The target is the YggU family protein from a member of the Parcubacteria group, and the binder is a nanobody.

Target sequence: MYIKVEVLAGAKEESVEKTGCDSFVISVREKAEQNSANRRILELIRTEFGGRGVVVKIISGHHSPRKILSVEKPPPRRPAEEARKNPPEKRDLK
Starting nanobody sequence: QVQLVESGGGLVQAGGSLRLSCAASGFTSNPVLVHWYRQAPGKEREWVAAILRSGRNTHYADSVKGRFTISRDNAKNTVYLQMNSLKPEDTAVYYCNVRGPFFFDYNDDYWGQGTQVTVSS

The predicted pose of the binder on its target:
């Protein structure tokens, strides 16, 4: 999925505020155009989307306050693995 | 309709103070992020300050830090720019800005008409 992020770098306090279904405003302490600022933005968005196994990448706007990020959530637990351990009950097919 | 209306500009001597207002109307809720920009004649538009919805998270260009203070009153949906220790270099038209529907196209942002600030030496 893609999200729109507007960044305020060099802030005294960090924040993440959702501004729409696919948009956020982020404040980071790191200065603009530092590799550390982009790295921190990715960490904050990863946490916002559940943390573990979430992959976040900057797609557009690497050096701009307005960025497009991709967010990829981890694959769900496989129901087929659970089904093989506990086979589903037989069902009539229509 | 979405509108931003700036006011409070004027002529002031160097070392003086002005308070600008940006009244927002037609938004579904208070804008999350509001910016001030300025543009001097023959120069590119320059970012000045920004404030988030809570009013506690504020940001300033280095050229105005310690002299300008951005604040907001969410009950009035209005953002303020208190400008102290004004210098001739602060002479510009000041605009407030809220992000528009086309994310990378700043021309489609919501802009006010601007208010002139003139600082004489």
């Amino acid at each position: 999925m893609y999200i729109k992020v507007e960044v305020l770098a060099g802030a005294k306090e960090e924040s993440v505020e959702k501004t729409g279904c696919d948009s956020f405003v982020i404040s980071v302490r790191e200065k603009a155009e530092q590799n550390s600022a982009n790295r921190r933005i990715l960490e904050l968005i990863r946490t916002e989307f559940g943390g573990r196994g979430v992959v976040v990448k900057i797609i557009s706007g690497h050096h701009s306050p307005r960025k497009i990020l991709s967010v990829e959530k981890p694959p769900p637990r496989r129901p087929a693995e659970e089904a093989r351990k506990n086979p589903p009950e037989k069902r009539d097919l229509k | 309709q979405v509108q931003l209306v700036e006011s409070g500009g004027g002529l002031v001597q160097a070392g003086g103070s002005l308070r600008l207002s940006c009244a927002a109307s037609g938004f579904t809720s208070n804008p999350v992020l509001v910016h001030w920009y300025r543009q001097a004649p023959g120069k590119e538009r320059e970012w000045v300050a920004a404030i988030l919805r809570s009013g506690r998270n504020t940001h300033y260009a280095d050229s105005v830090k310690g002299r300008f203070t951005i604040s907001r009153d969410n009950a009035k949906n209005t953002v303020y720019l208190q400008m102290n220790s004004l210098k001739p270099e602060d002479t510009a038209v000041y605009y407030c800005n809220v992000r528009g529907p086309f994310f990378f196209d700043y021309n489609d942002d919501y802009w006010g008409q601007g208010t002139q600030v003139t600082v004489s030496s």

Every structure and every change in binding described here was computed, not measured. Residue numbers run sequentially along each chain.

In this binder, R56D + P101F + F103G greatly reduced predicted binding. Position 56 sits in CDR2, while 101 and 103 sit in CDR3. Neither Arg56 nor Pro101 had a lasting contact with the target, but Phe103 lay against the target's Lys4, Val5, Arg66, Lys67 and Ile68, and its backbone hydrogen-bonded to Arg66. The model could not place the changed binder with confidence, so no replacement contacts can be described. Glycine has no side chain, so F103G probably gave up the aromatic contact, although the three replacements were not separated. The starting design stayed the running best.

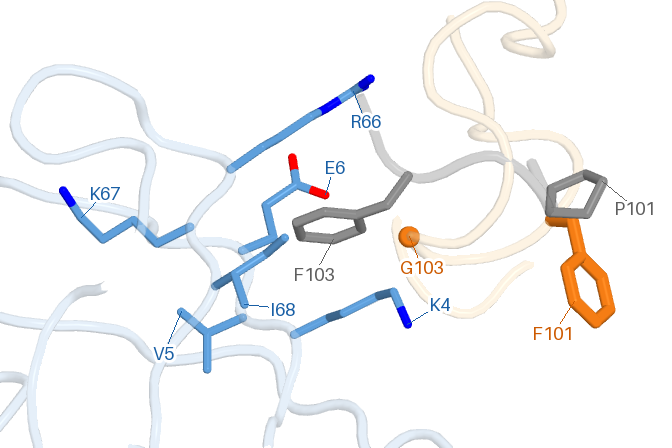
Close-up of F103G and P101F, with the old side chains in gray, the new ones in orange and the target's Lys4, Val5, Glu6, Arg66, Lys67 and Ile68 in blue. Only one of the repeated predictions is pictured each time, with dashes for its possible hydrogen bonds; the text counts only contacts that most of the models share.

In comparison to the running best, the binder carrying L52Y + N57E + R99P showed a large predicted loss of affinity for the target. In CDR2, Leu52 had touched the target's Leu8, Glu17 and Val25, and Asn57 had hydrogen-bonded to its Ser15 and Ser27. In CDR3, Arg99 had rested against the target's Arg66. None of these contacts could be traced in the new design, whose position on the target was uncertain. Tyrosine is bulkier than leucine and may have fitted poorly at position 52, but the loss belongs to the group. The starting design was kept.

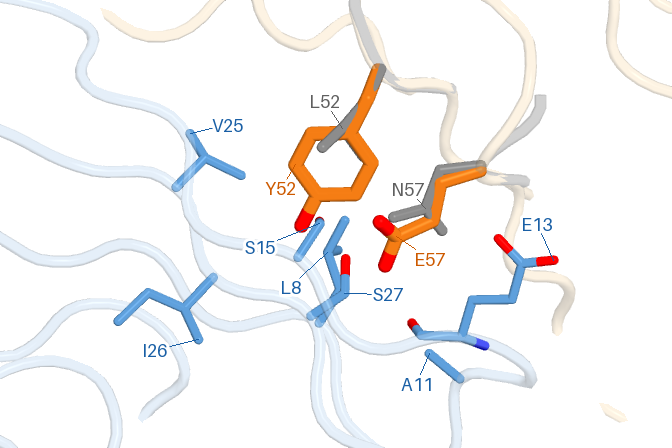
Close-up of L52Y and N57E, the variant laid onto the earlier design's pose, with the target's Leu8, Ala11, Glu13, Ser15, Val25, Ile26 and Ser27.

The next variant carried A50G + S54N + Y106F, and the verdict was neutral for predicted binding. Residues 50 and 54 are in CDR2 and 106 is in CDR3. Position 50 only grazed the target's Leu8 before and after, and position 54 had no lasting contact either way. Phe106 kept Tyr106's place against the target's Arg66, which suggests that the tyrosine hydroxyl mattered little there. Elsewhere, the binder's Arg53 and Arg56 gained salt bridges with the target's Glu17 and Glu13, while His35 lost its hydrogen bond to the target's Glu6. None of the three replacements was carried forward.

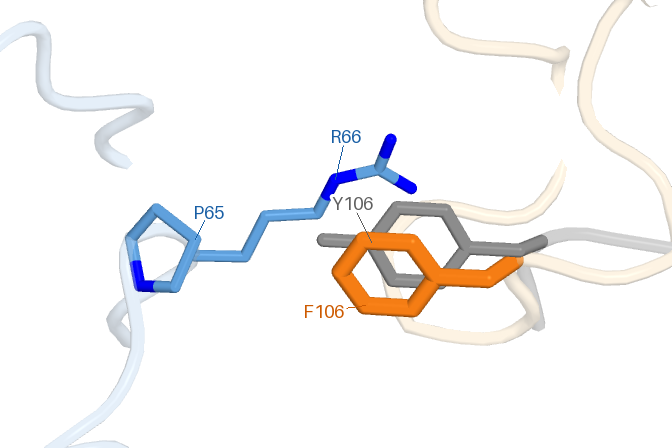
Close-up of Y106F beside the target's Pro65 and Arg66.

The effect of N97R + Y106R + D109E on predicted binding was strongly negative. All three positions lie in CDR3 near the target's Arg66: Asn97 had just reached it, Tyr106 had lain against it, and Asp109 had formed a salt bridge with it. The new arrangement was not predicted confidently enough to read. Two added arginines facing a target arginine would be expected to repel it, and that is a likely cause. Glutamate keeps aspartate's charge but is longer, and its own share of the loss is unknown. The starting design remained in place.

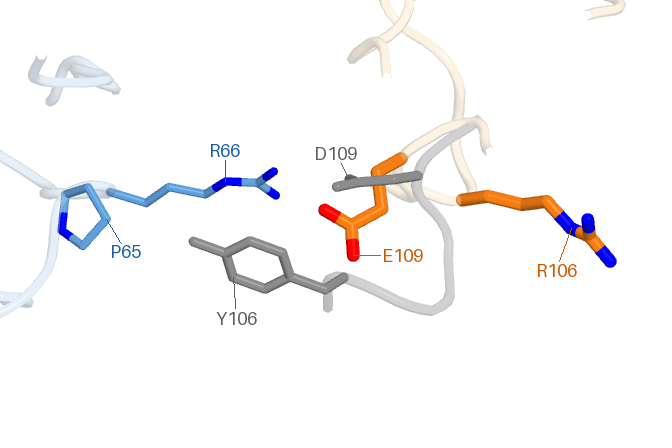
Close-up of Y106R and D109E, the variant laid onto the earlier design's pose, with the target's Pro65 and Arg66.

In this binder, L52S + R53K + N57S greatly reduced predicted binding. All three replacements fell in CDR2. Leu52 had covered the target's Leu8, Glu17 and Val25, Arg53 had come only marginally near Glu17, and Asn57 had hydrogen-bonded to Ser15 and Ser27. The model gave no dependable view of what took their place. Serine is small and polar, so at position 52 it probably surrendered much of leucine's hydrophobic contact. The parts played by R53K and N57S cannot be separated from that, and the starting design was retained.

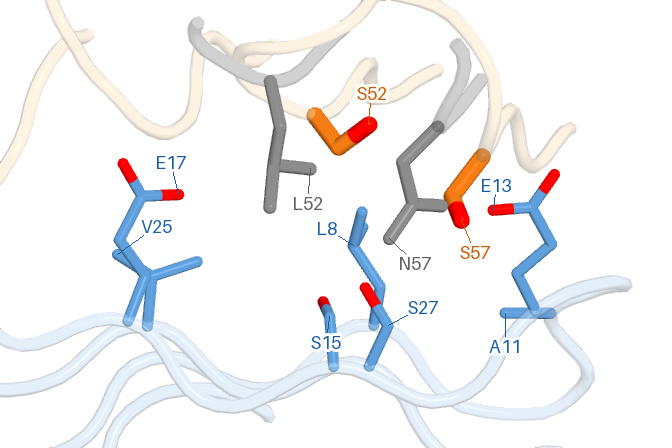
Close-up of L52S and N57S with the target's Leu8, Ala11, Glu13, Ser15, Glu17, Val25 and Ser27.

In comparison to the running best, the binder carrying R56Y showed no real change in predicted affinity for the target. This was a single replacement in CDR2, exchanging a long, positively charged side chain for an aromatic one. Arg56 had made no lasting contact with the target, and neither did Tyr56. That fits the flat result: with nothing held at this position, there was little to lose. The replacement was not carried forward.

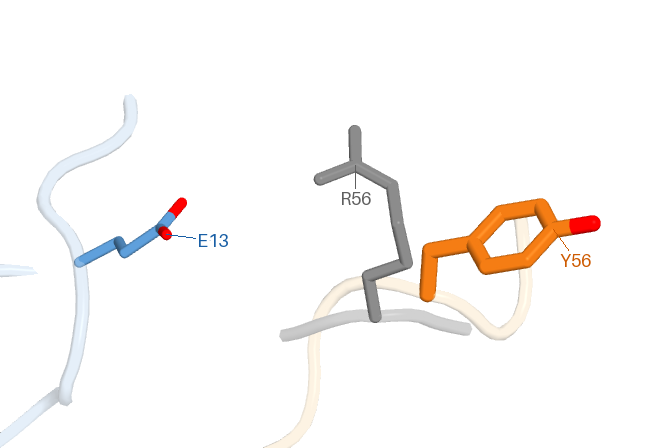
Close-up of R56Y near the target's Glu13.

The next variant carried H35K + Y106L + D109Y, and the verdict was strongly destabilizing for predicted binding. His35, in CDR1, had hydrogen-bonded to the target's Glu6. In CDR3, Tyr106 had lain against the target's Arg66 and Asp109 had paired with it in a salt bridge. The contacts of the new side chains could not be established. Tyrosine carries no negative charge, so D109Y probably cost the salt bridge to Arg66, but the design does not show how much each replacement contributed. The running best was unchanged.

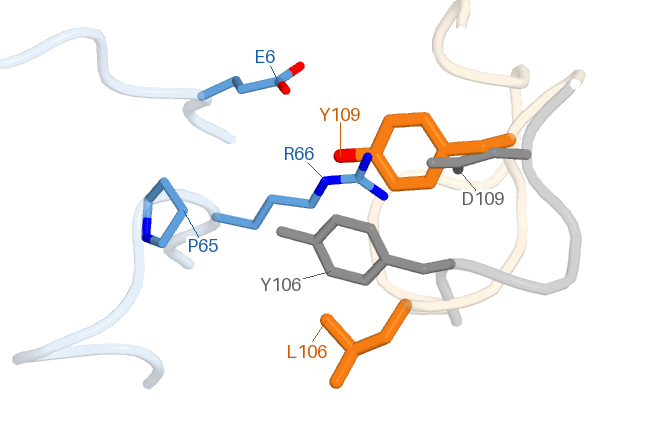
Close-up of Y106L and D109Y, the variant laid onto the earlier design's pose, with the target's Glu6, Pro65 and Arg66.

The effect of L33Q + F103Y + Y106F on predicted binding was strongly negative. Leu33, in CDR1, had sat against the target's Glu6, Leu8 and Val25. Phe103 had spanned Lys4, Val5 and the stretch from Arg66 to Ile68, and Tyr106 had touched Arg66. The model was unsure where the altered binder rested. Glutamine is polar and would be expected to suit Leu8 and Val25 less well than leucine did. Y106F had been tolerated in an earlier group, which makes it a less likely culprit, but F103Y remains untested alone. The starting design was kept.

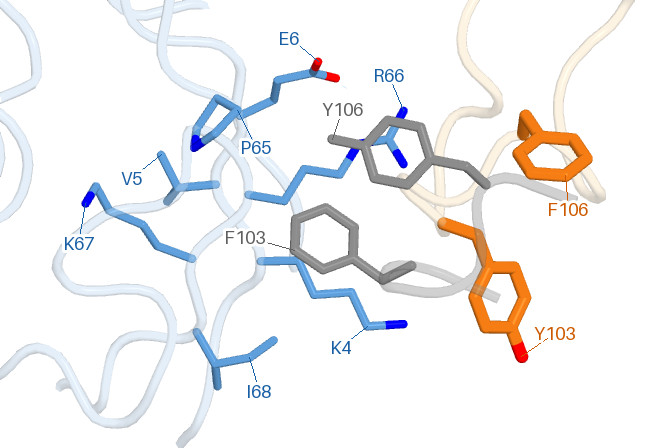
Close-up of F103Y and Y106F with the target's Lys4, Val5, Glu6, Pro65, Arg66, Lys67 and Ile68.

In this binder, V32D + L33I + G100S reduced predicted binding, a plain loss though not among the largest. Val32 and Leu33 are neighbors in CDR1. The first had touched the target's Glu17 and Thr19, the second its Glu6, Leu8 and Val25. Gly100, in CDR3, had no lasting contact. No trustworthy contacts were available for the new side chains. Asp32 would bring a negative charge toward the target's negative Glu17, a plausible source of repulsion. Isoleucine is close to leucine in size and character, yet its effect was not isolated. Nothing was carried forward.

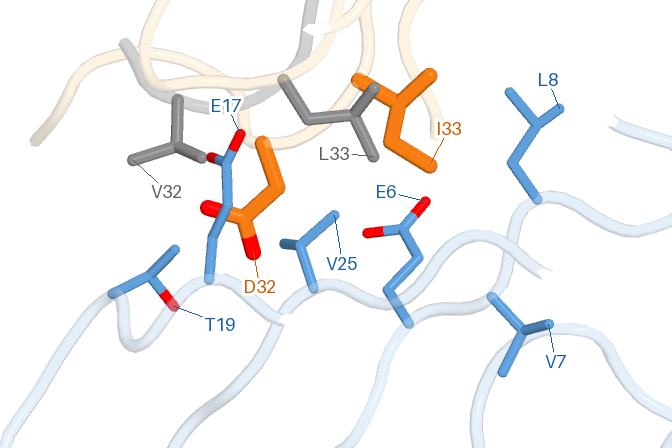
Close-up of L33I and V32D with the target's Glu6, Val7, Leu8, Glu17, Thr19 and Val25.

In comparison to the running best, the binder carrying L52Y + F103K + F104K showed a large predicted loss of affinity for the target. Leu52 had its CDR2 contacts with the target's Leu8, Glu17 and Val25. In CDR3, Phe103 and Phe104 had together covered Arg66, Lys67 and Ile68, with Phe103 also reaching Lys4 and Val5. How the new binder would sit could not be resolved. Two lysines in place of two phenylalanines would set positive charge against a positively charged part of the target, which probably hurt. L52Y had also appeared in an earlier losing group, so blame remains shared. The starting design stood.

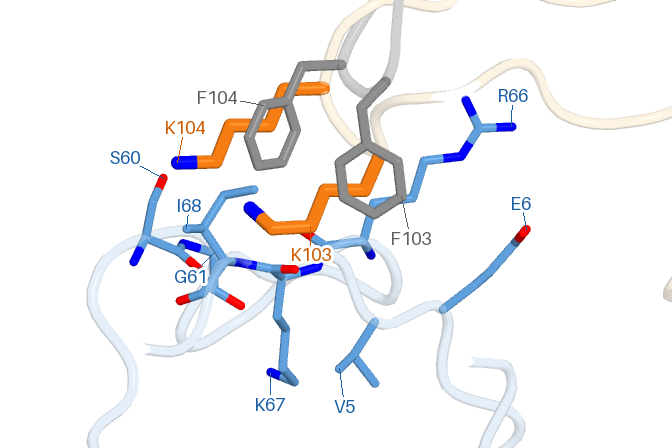
Close-up of F103K and F104K, the variant laid onto the earlier design's pose, with the target's Val5, Glu6, Ser60, Gly61, Arg66, Lys67 and Ile68.

The next variant carried L33R + N57M + R99N, and the verdict was strongly destabilizing for predicted binding. The replacements were spread over all three CDRs. Leu33 had lain against the target's Glu6, Leu8 and Val25, Asn57 had hydrogen-bonded to Ser15 and Ser27, and Arg99 had rested on Arg66. The prediction left the new contacts undefined. A charged arginine is a poor match for Leu8 and Val25, which may have outweighed any attraction to Glu6. N57M and R99N could equally have contributed. The running best did not change.

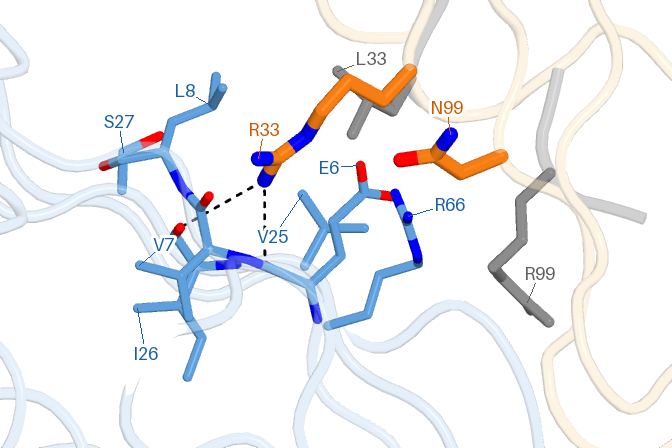
Close-up of L33R and R99N with the target's Glu6, Val7, Leu8, Val25, Ile26, Ser27 and Arg66.

The effect of H35R + R56H + Y106D on predicted binding was negative, plainly but not drastically. His35 had hydrogen-bonded to the target's Glu6, and Tyr106 had lain against its Arg66, while Arg56 had no lasting contact. The computed placement was too uncertain to show what the new residues did. The contacts do not explain this loss: on charge alone, Arg35 should suit Glu6 and Asp106 should suit Arg66. The starting design was retained.

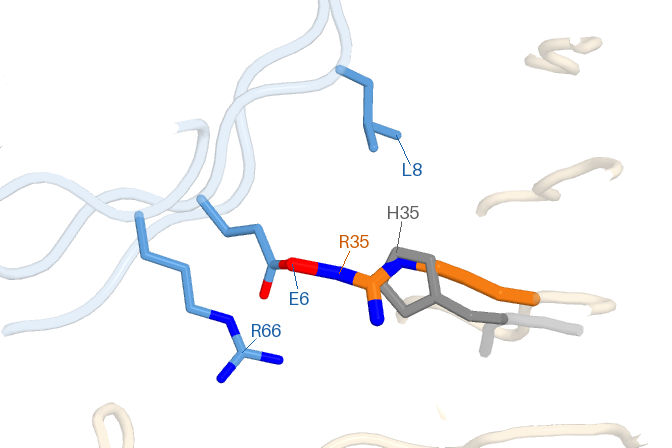
Close-up of H35R with the target's Glu6, Leu8 and Arg66.

In this binder, R99D greatly reduced predicted binding. As the only replacement, it carries the whole effect. Arg99, in CDR3, had rested against the target's Arg66 despite their like charges. Asp99 should attract Arg66, yet the model no longer placed the binder confidently. Aspartate is much shorter than arginine, so it probably could not supply the same contact, and the opposite charge evidently did not compensate. The starting design was kept.

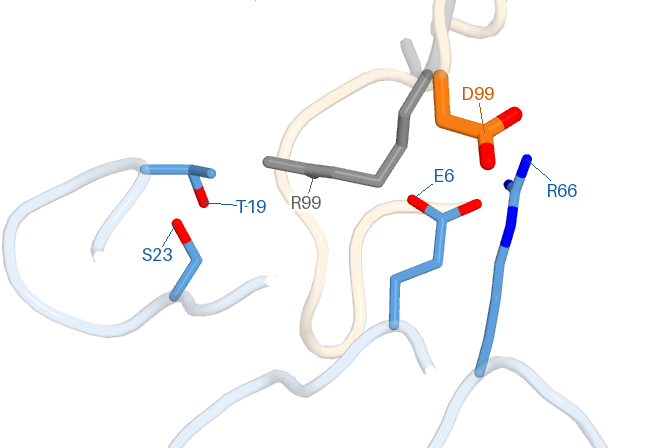
Close-up of R99D, the variant laid onto the earlier design's pose, with the target's Glu6, Thr19, Ser23 and Arg66.

In comparison to the running best, the binder carrying V32A showed a plain predicted gain in affinity for the target. This single replacement in CDR1 shortened the side chain. Val32 had touched the target's Glu17 and Thr19, while Ala32 kept only Thr19. The contacts therefore do not account for the gain, since there were fewer of them at this position. One possibility is that the smaller residue let the surrounding interface settle better. V32A was carried forward in the new running best.

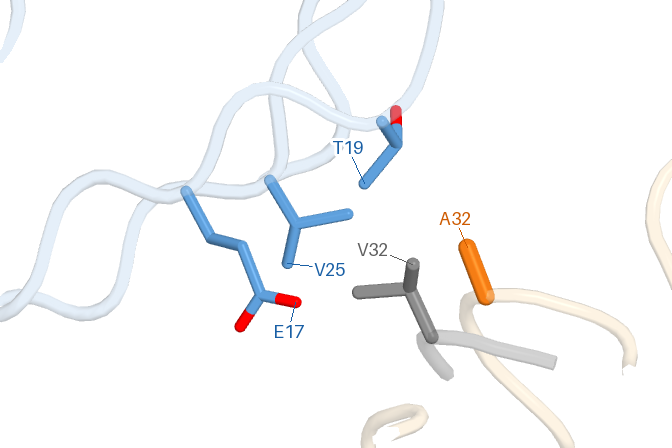
Close-up of V32A with the target's Glu17, Thr19 and Val25.

The next variant added L52D + F103W + D109S to V32A, and the verdict was strongly destabilizing for predicted binding. In the running best, Leu52 touched the target's Glu17 and Val25, Phe103 covered Lys4, Arg66, Lys67 and Ile68, and Asp109 held its salt bridge with Arg66. The new contacts could not be assigned. Asp52 would place a negative charge near Glu17, where repulsion is likely. Tryptophan at 103 is still aromatic but larger, and its effect is hidden within the group. The V32A design remained the running best.

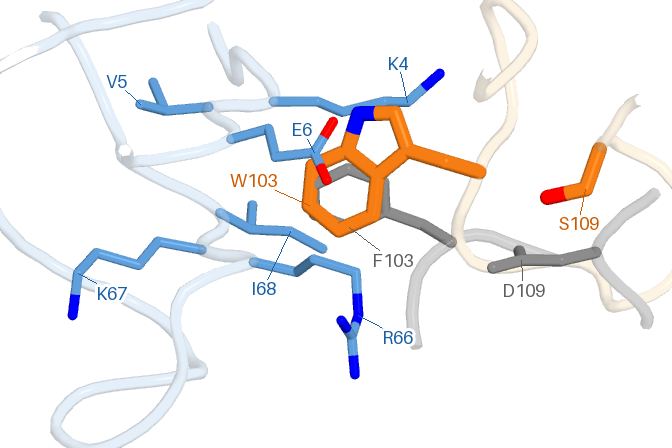
Close-up of F103W and D109S with the target's Lys4, Val5, Glu6, Arg66, Lys67 and Ile68.

The effect of A50G + R56D + Y106F on predicted binding was positive, a plain gain over the V32A design. Gly50 still only brushed the target's Leu8, and Phe106 now made just a light contact with Arg66. Asp56 came marginally close to the target's Lys12, where its opposite charge may have helped. Elsewhere, Ala32 moved from Thr19 to Val25, Leu33 touched Leu8, and the side chain of Asn57 hydrogen-bonded to the backbone of Glu13, while Leu52 lost Glu17 and Val25. No single replacement can claim the gain. All three joined V32A in the running best.

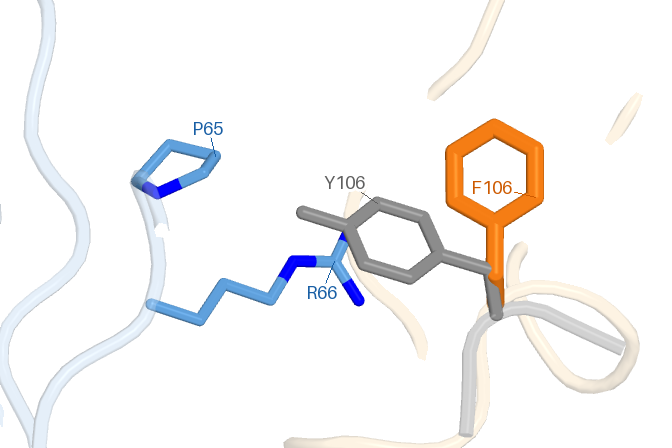
Close-up of Y106F with the target's Pro65 and Arg66.

In this binder, S54N + G100N + P101F boosted predicted binding, again by a plain margin. In CDR2, Asn54 formed a hydrogen bond with the target's Glu13 where Ser54 had made no lasting contact. In CDR3, Asn100 still had none, but Phe101 now lay against the target's Lys4, Glu6, Ser23 and Val25, and its backbone hydrogen-bonded to Lys4. Phe103 lost its contacts with Lys4 and Val5 and its backbone hydrogen bond to Arg66. His35 gained a hydrogen bond to Glu6, and Arg99 came close to the like-charged Arg66. The large aromatic surface of Phe101 probably helped, though the group was not separated. All three replacements were carried forward.

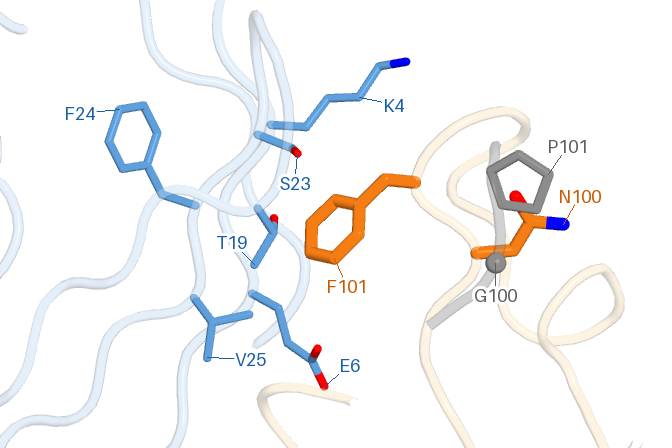
Close-up of P101F and G100N, the old binder laid onto the new pose, with the target's Lys4, Glu6, Thr19, Ser23, Phe24 and Val25.

In comparison to the running best, the binder carrying A32V + F102K + N107D showed a large predicted loss of affinity for the target. Val32 touched the target's Glu17, Thr19 and Val25, more than Ala32 had, so contact at that position does not explain the drop. In CDR3, Lys102 stayed at the edge of the target's Lys4, as Phe102 had, and their like charges may have repelled each other. Position 107 had no lasting contact before or after. The three effects were not separated, and none of the replacements was kept.

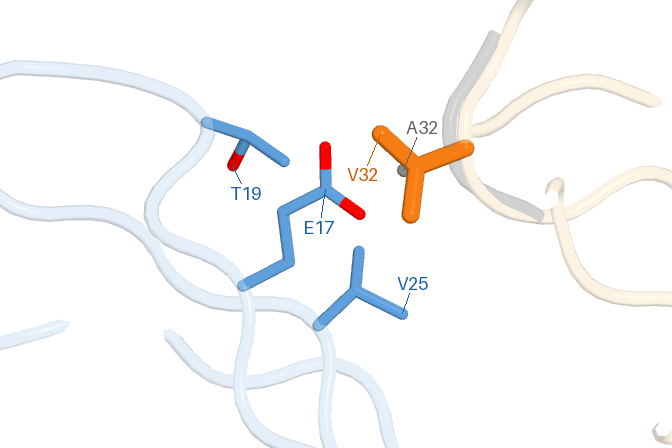
Close-up of A32V with the target's Glu17, Thr19 and Val25.

The overall best was therefore the design carrying V32A + A50G + S54N + R56D + G100N + P101F + Y106F, with a large predicted gain over the starting nanobody and a confidently predicted interface.

Final nanobody sequence: QVQLVESGGGLVQAGGSLRLSCAASGFTSNPALVHWYRQAPGKEREWVAGILRNGDNTHYADSVKGRFTISRDNAKNTVYLQMNSLKPEDTAVYYCNVRNFFFFDFNDDYWGQGTQVTVSS

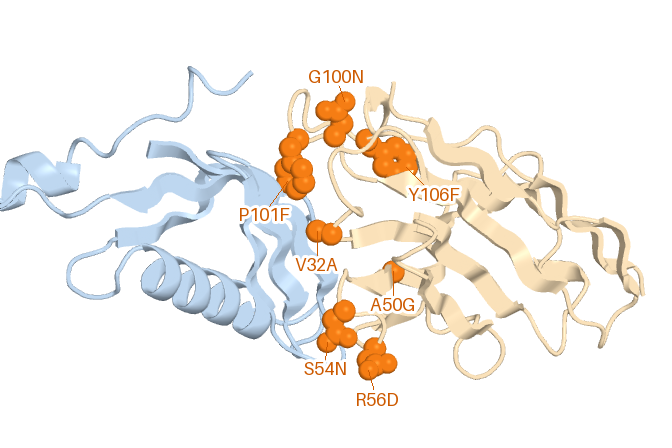
The whole final complex, with the target in pale blue, the binder in pale orange and the side chains that differ from the start as orange spheres.

Taken together, the predictions favor a binder that sets hydrophobic side chains against the target's Leu8 and Val25 and surrounds them with well-matched polar contacts. In CDR1, position 32 favored a small residue: alanine alone brought a gain, and both groups that placed aspartate or valine there lost ground. Leu33 touched Glu6, Leu8 and Val25 in the final design, and His35 hydrogen-bonded to Glu6. Every group that changed either one fared worse, though neither was tested alone.

In CDR2, Leu52 is best left hydrophobic and of moderate size, since groups with tyrosine, serine or aspartate there all lost heavily. Asn57 is worth keeping for its hydrogen bonds to Ser27 and to the backbone of Lys12 and Glu13. Asn54 added a hydrogen bond to Glu13, Arg53 formed a salt bridge with Glu17, and His59, never varied, touched Leu8 and Gly10. Position 56 was more forgiving: tyrosine alone changed nothing, and aspartate appeared in both a losing and a winning group.

In CDR3, Arg99 should stay, as aspartate alone was strongly unfavorable. Aromatic residues suit the region around Lys4, Arg66 and Ile68, with Phe101 and Phe104 filling that role in the final design. Phe103 mattered most clearly in the earlier designs, where every group that altered it failed in the predictions, even with another aromatic residue. Position 106 accepted phenylalanine, while Asp109 is best kept for its salt bridge with Arg66. The main things to avoid are extra positive charge facing Lys4, Arg66 and Lys67, negative charge near Glu17, and polar or charged substitutes for the leucines. Most of these warnings come from grouped replacements, so they are well-supported cautions, not proven rules.